Mutating a minibinder against an archaeal cytidylate kinase

The target is cytidylate kinase from Archaea.

Target sequence: MIITIGGLPGTGTTTMSKLIAEKYNLKHVCAGFIFRDMAKEKNMTLQEFSKYAEEHPEIDKEIDKKQVELAKKGNIVLEGRLAAWMLKNNNINPTLSIWLRAPPMVRCERISERENEDINTALTKMINRENSEKKRYKEIYNIDIDDLSIYDIVIDSSTWNINGVFNIICEAIDNLENK

Starting binder: MKIETEIYKSKNGKYYLEERTDLDTKKKVYILMSKDGNLKVEVSNGSEELKEFAFKTYKKFEEQ

This is the structural model for those sequences.
Amino acid sequence: MIITIGGLPGTGTTTMSKLIAEKYNLKHVCAGFIFRDMAKEKNMTLQEFSKYAEEHPEIDKEIDKKQVELAKKGNIVLEGRLAAWMLKNNNINPTLSIWLRAPPMVRCERISERENEDINTALTKMINRENSEKKRYKEIYNIDIDDLSIYDIVIDSSTWNINGVFNIICEAIDNLENK
Amino acid sequence: MKIETEIYKSKNGKYYLEERTDLDTKKKVYILMSKDGNLKVEVSNGSEELKEFAFKTYKKFEEQ
């Protein structure tokens, strides 16, 4: 079983990936952890490393390679904005590909609460980071992360209900397993 | 592109299920939506399992 879960920051992808991995006894692999581990190895903040990565396209390819290698082993929840794209580009068909979406203000509120910062500051940072990352993905891979056509299921929630979204995803997985 | 849409409205008046068919490719998309606009679930796969999921989820929400 290979499941991908993607979404922009503030959509709850990490929490959801953990819950699904725990319920179905899958290995949770987070593209964000791979990126953060690389930033730590270079003694950079996440913001510094994001800017560094814009100038160093080999970083994204190394993350891709690690994601693909782990997905080939199966029994995985692969979390990341590019997770489903990386599998598609490497001819790996996931059992289920999921994108979580929420309105920008909902995402911003979650980020501002988590970071303990002013909502206007959080909004500015969120937009800047998202634009930088979108630019990087388009330039390096010719991937438009706003193209959701590769996903089996897209869940858009204006009010974050972690249990409700979790139950929807579990229904999808259970329905695929009842073969 | 020609799209045929079938709409199911829940008995509780809170949810819709749309079945959209691309008449050229025969591909189907299922869209479960809340009337209040707070939830949208799009299922973009032609597999029988994901079709069954879409209808089971809709029936479950119809009962709420």

All structures and binding effects here are computed estimates that only experiments could confirm.

Q: I need a binder at least as good as the parent sequence, the best design so far. Does the L39→Y, E49→W mutant clear that bar?

A: No, it is predicted to fall far short. The binder's loop residue L39 rests against target I168, while its helix residue E49 lies against target L176 and K179. The mutant has no reliable bound structure, so crowding by either new ring is only a guess.

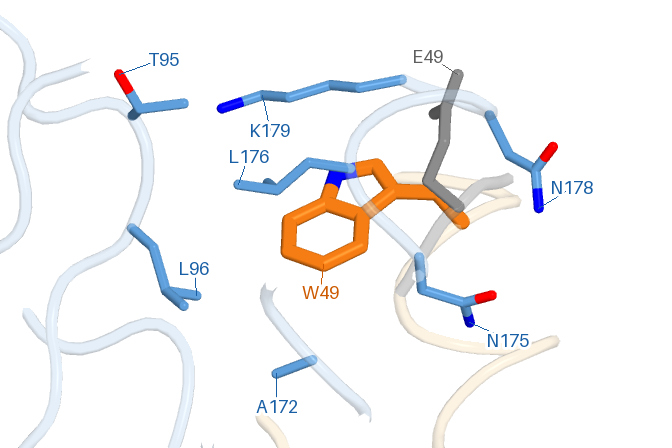
Binder E49→W near target N175, L176 and K179, with the old side chain gray, the new one orange and target residues blue. Only one of the repeated predictions is pictured each time, with dashes for its possible hydrogen bonds; some don't hold up in repeat predictions, and the text doesn't count them.

Q: Does V43→E weaken the interaction?

A: Yes, the prediction is much weaker, again without a trustworthy pose. V43, on the binder strand that pairs with the target, only grazes target D152 and I153. A negative charge probably sits badly between an acid and a hydrophobic residue.

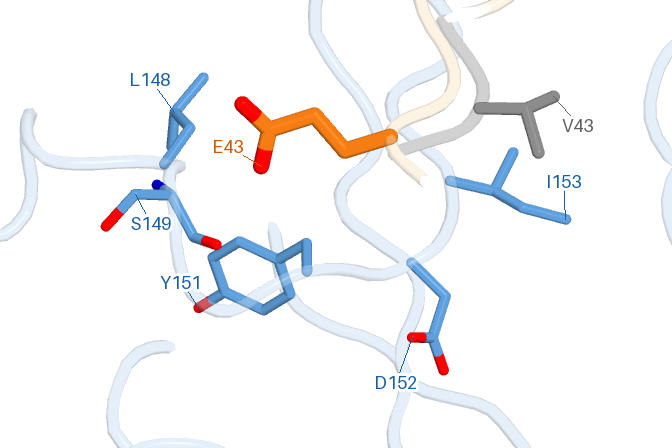
V43→E laid onto the earlier design's pose, near target D152 and I153.

Q: Would the E42→T mutant be preferred over the parent sequence?

A: Yes, it is predicted to bind better and becomes the parent sequence. Both residues pair through their backbone with target V154, so contacts don't explain the gain. Threonine's liking for strands may help.

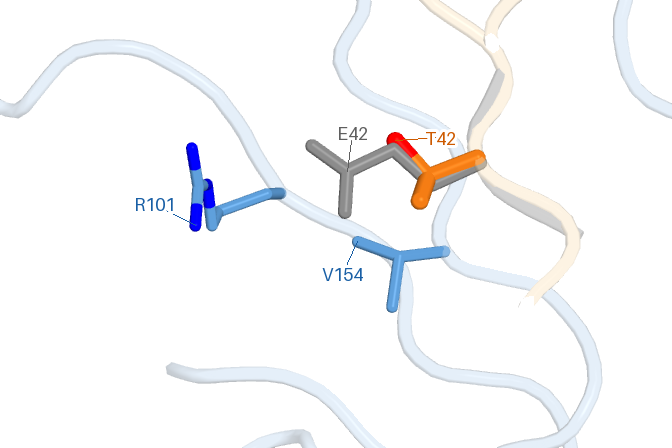
E42→T beside target R101 and V154.

Q: Tighter or looser binding after S44→H and T57→I?

A: Tighter, as modelled, and both mutations carry forward. At strand position 44, histidine keeps serine's backbone bond to target D152, and adds packing against target S149 and a hydrogen bond to the backbone of Y151. In the binder's helix, I57 settles against target E171, which threonine hardly reached. Either could supply the gain.

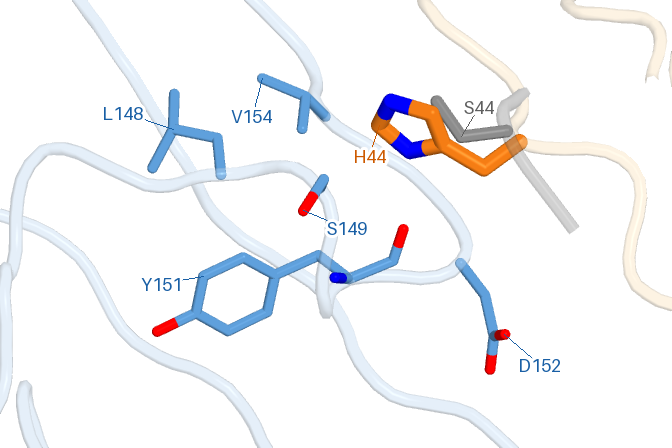
S44→H with target S149, Y151 and D152.

Q: Does the L39→F, E52→G mutant at least match the parent sequence?

A: No, it is predicted to fall well short. L39 now only skims target residues 155 to 157, whereas F39 reaches target I168. However, the binder's helix loses the salt bridge from E52 to target K179. The added packing evidently does not rescue the pair.

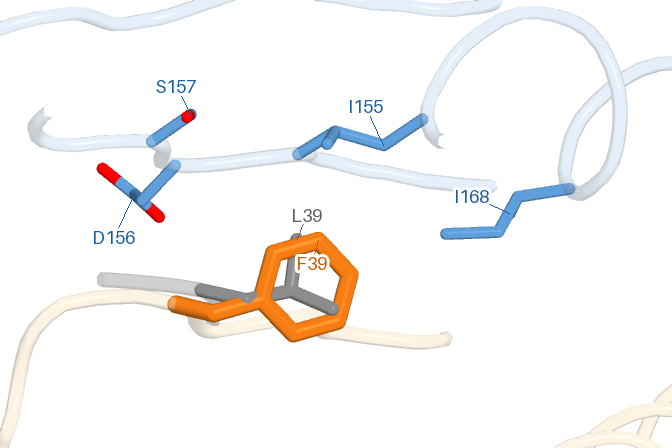
L39→F near target I155, D156, S157 and I168.

Q: Do N38→S and L39→Y weaken the interaction?

A: Yes, greatly, according to the prediction. In the binder's loop, S38 keeps the backbone pairing with target S158 but loses asparagine's additional hydrogen bond there and its contact with target T159. Y39 hydrogen-bonds to target N161, while binder F61 leaves target I168. The new polar contacts may come at the expense of hydrophobic packing.

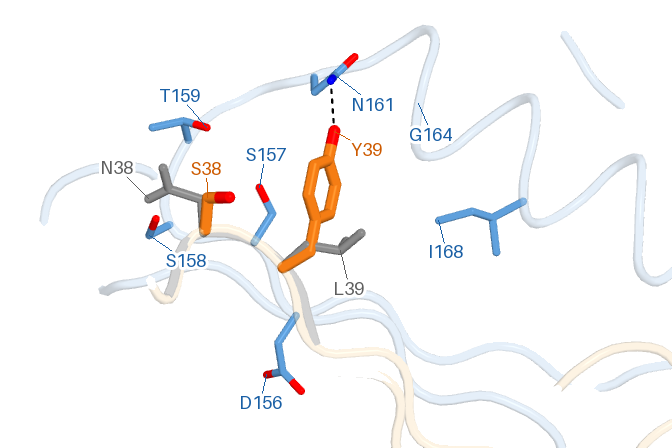
N38→S and L39→Y near target S157, S158, T159 and N161.

Q: Would E52→G alone be preferred over the parent sequence?

A: No, the parent sequence is predicted to bind better. The salt bridge to target K179 disappears, and glycine may also loosen the binder's helix. The drop is smaller than with L39→F included, suggesting that phenylalanine did harm of its own.

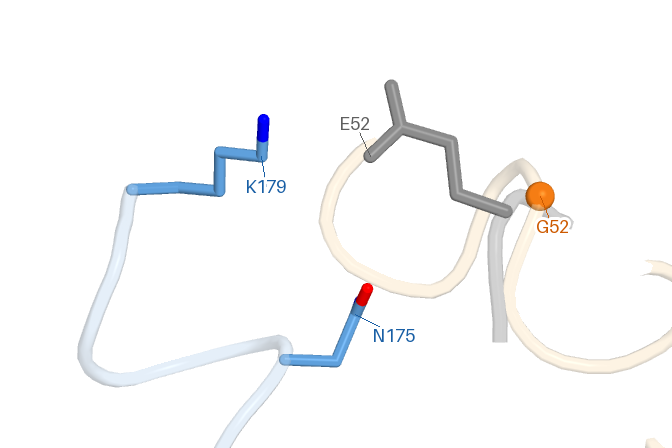
E52→G near target N175 and K179.

Q: Tighter or looser after N38→T and T42→R?

A: Looser, in the prediction. Both binder positions keep their backbone pairing, but T38 loses asparagine's other contacts with target S158 and T159. R42 brings a positive charge close to target R101, a likely source of repulsion, though the two effects cannot be separated.

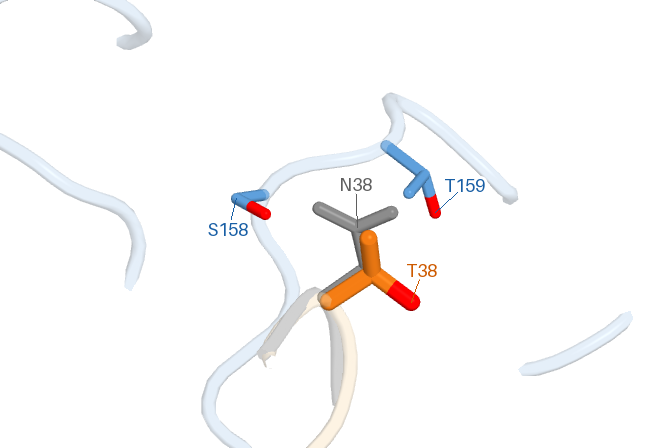
N38→T beside target S158 and T159.

Q: Does a mutant with T42→D, E49→I, E52→K and F61→L hold its own against the parent sequence?

A: No, it is predicted to be far worse, and no dependable complex emerges. Aspartate is a poor strand former, K52 replaces the acidic partner of target K179 with a like charge, and the other mutations alter side chains resting on target L176 and I168. Any of these could contribute.

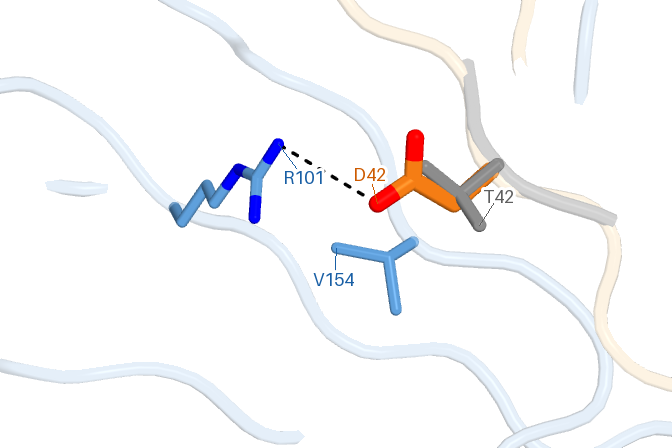
T42→D near target R101 and V154.

Q: Does L39→M weaken the interaction?

A: Yes, computed binding weakens. Methionine lies against target S157, which leucine only brushed, but neighbouring binder K40 now sits near the like charge of target R101. A longer side chain may shift this loop unfavorably.

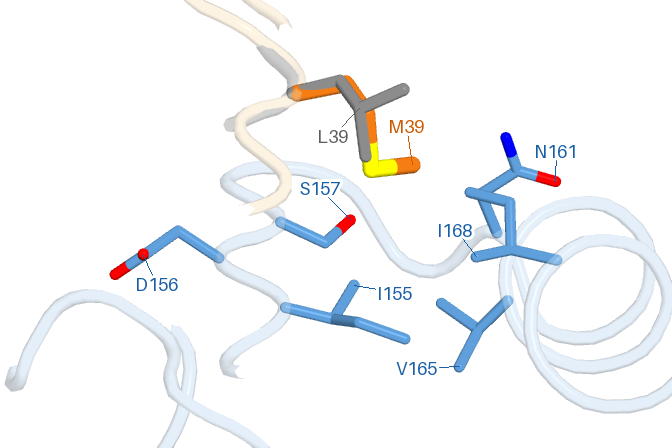
L39→M near target I155, D156 and S157.

Q: Would the F61→M mutant be preferred over the parent sequence?

A: No, neither is predicted to bind better, so F61 stays. Methionine covers target I168 as phenylalanine does, suggesting that this helix position can do without a ring. Binder E52 also loses its salt bridge, so that bond may be dispensable.

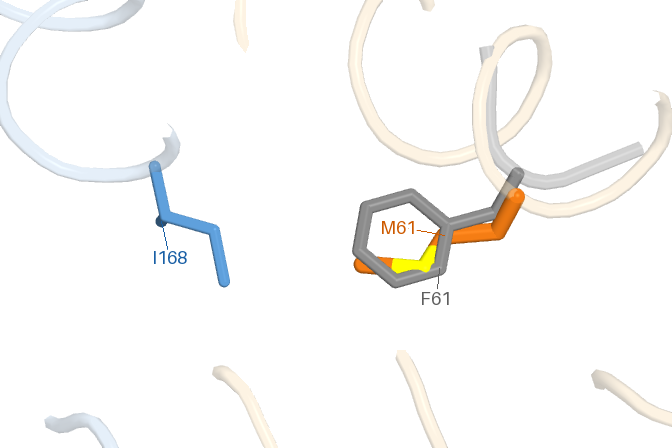
F61→M beside target I168.

Q: Tighter or looser after L39→P, V41→I, T42→Y and E49→A?

A: Tighter, by prediction, and this becomes the parent sequence. On the binder's strand, I41 extends valine's contact with target I155 to W160 and I168, while Y42 keeps the backbone pairing and lays its ring against target R101 and V154. P39 makes little contact, and A49 retains the backbone bond to target N175 and contact with L176.

Elsewhere, binder L32 meets target W160 and binder K40 hydrogen-bonds to target T159, although binder N38 and K60 lose their bonds to target S158 and E171. Broader hydrophobic packing plausibly outweighs those losses, but no single mutation can take the credit.

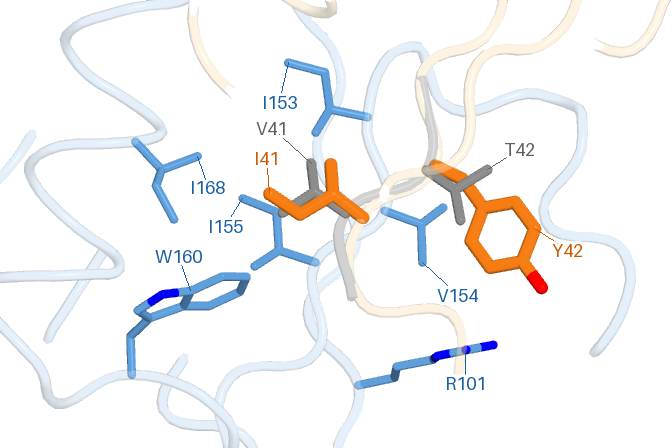
V41→I and T42→Y with target R101, V154, I155, W160 and I168.

Q: Is the S34→T, Y42→T mutant at least as good as the parent sequence?

A: No, it is predicted to fall short. Binder position 34, on another strand, has no lasting target contact either way. T42 keeps the backbone bond but gives up the packing against target R101 and V154, and binder L32 leaves target W160. This points to tyrosine being useful, though T34 could act indirectly.

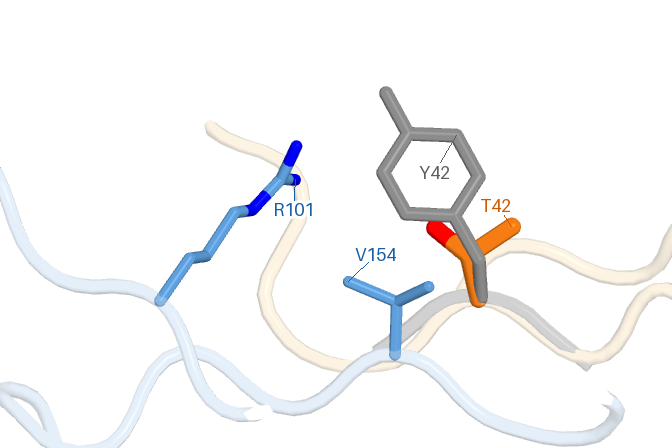
Y42→T beside target R101 and V154.

Q: Do P39→N and E52→S weaken the interaction?

A: Yes, the modelled loss is large. Binder position 52 only grazes target N175 before and after. N39 engages target T159 and W160, but binder K40 loses T159 and binder L32 loses W160. Asparagine may displace more useful contacts, or proline may have been holding the loop in shape.

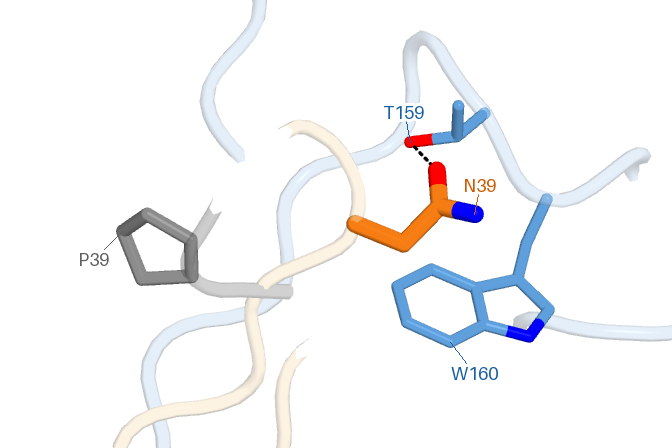
P39→N near target T159 and W160, with the old binder laid onto the new pose.

Q: Would the Y15→F, K40→M mutant be preferred over the parent sequence?

A: No, the parent sequence is expected to bind better. Binder strand residue 15 loses its faint contact with target T159 and W160. M40 keeps the backbone pairing with target D156 but cannot form lysine's hydrogen bond to T159. Binder L32 also leaves target W160, and I57 and F61 leave target I168, so these polar groups may help seat the hydrophobic ones.

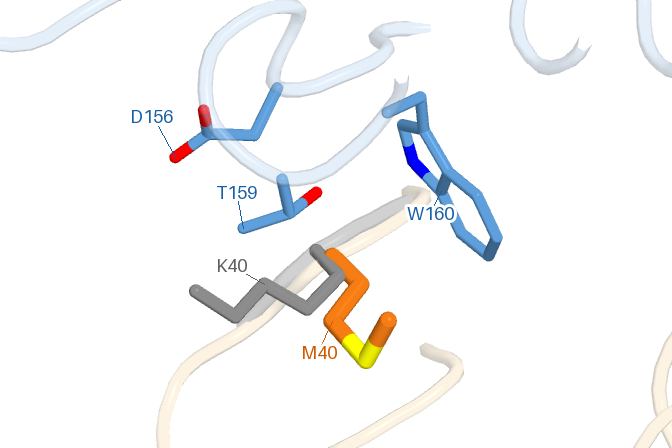
K40→M with target D156, T159 and W160.

The best design carries L39→P, V41→I, E42→Y, S44→H, E49→A and T57→I, and is predicted to bind far better than the starting binder.

Final binder: MKIETEIYKSKNGKYYLEERTDLDTKKKVYILMSKDGNPKIYVHNGSEALKEFAFKIYKKFEEQ

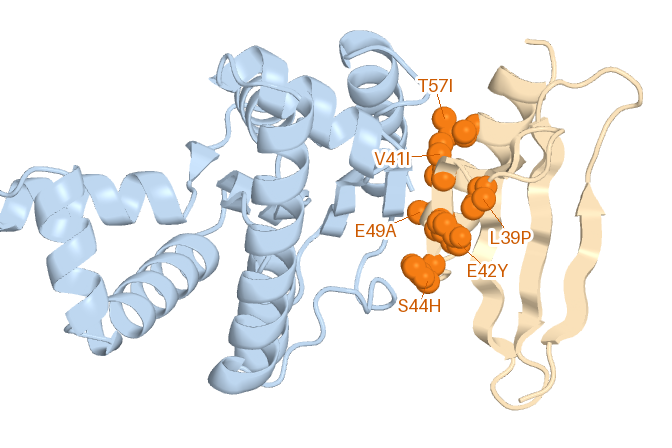
The final complex, with the target pale blue, the binder pale orange and side chains that differ from the start as orange spheres.

The predictions favor a binder strand whose positions 40, 42 and 44 pair with the backbone of target D156, V154 and D152. The preferred side chains there are lysine to hydrogen-bond with target T159, tyrosine to lie against target R101, and histidine to reach target S149 and Y151. Hydrophobic binder residues L32, I41, L50, F53, I57 and F61 cover the target patch of I153, I155, W160, I168 and L176, with methionine tolerated at 61 in an earlier design. Binder K56 adds polar bonds to target E171 and N175.

The predictions disfavor an acid at binder position 43, glycine at 52 and methionine at 39. Aromatics or asparagine at 39 and arginine or aspartate at 42 also look risky, though they appear only alongside other mutations. New contacts seem to help most when they leave the strand pairing and hydrophobic packing intact.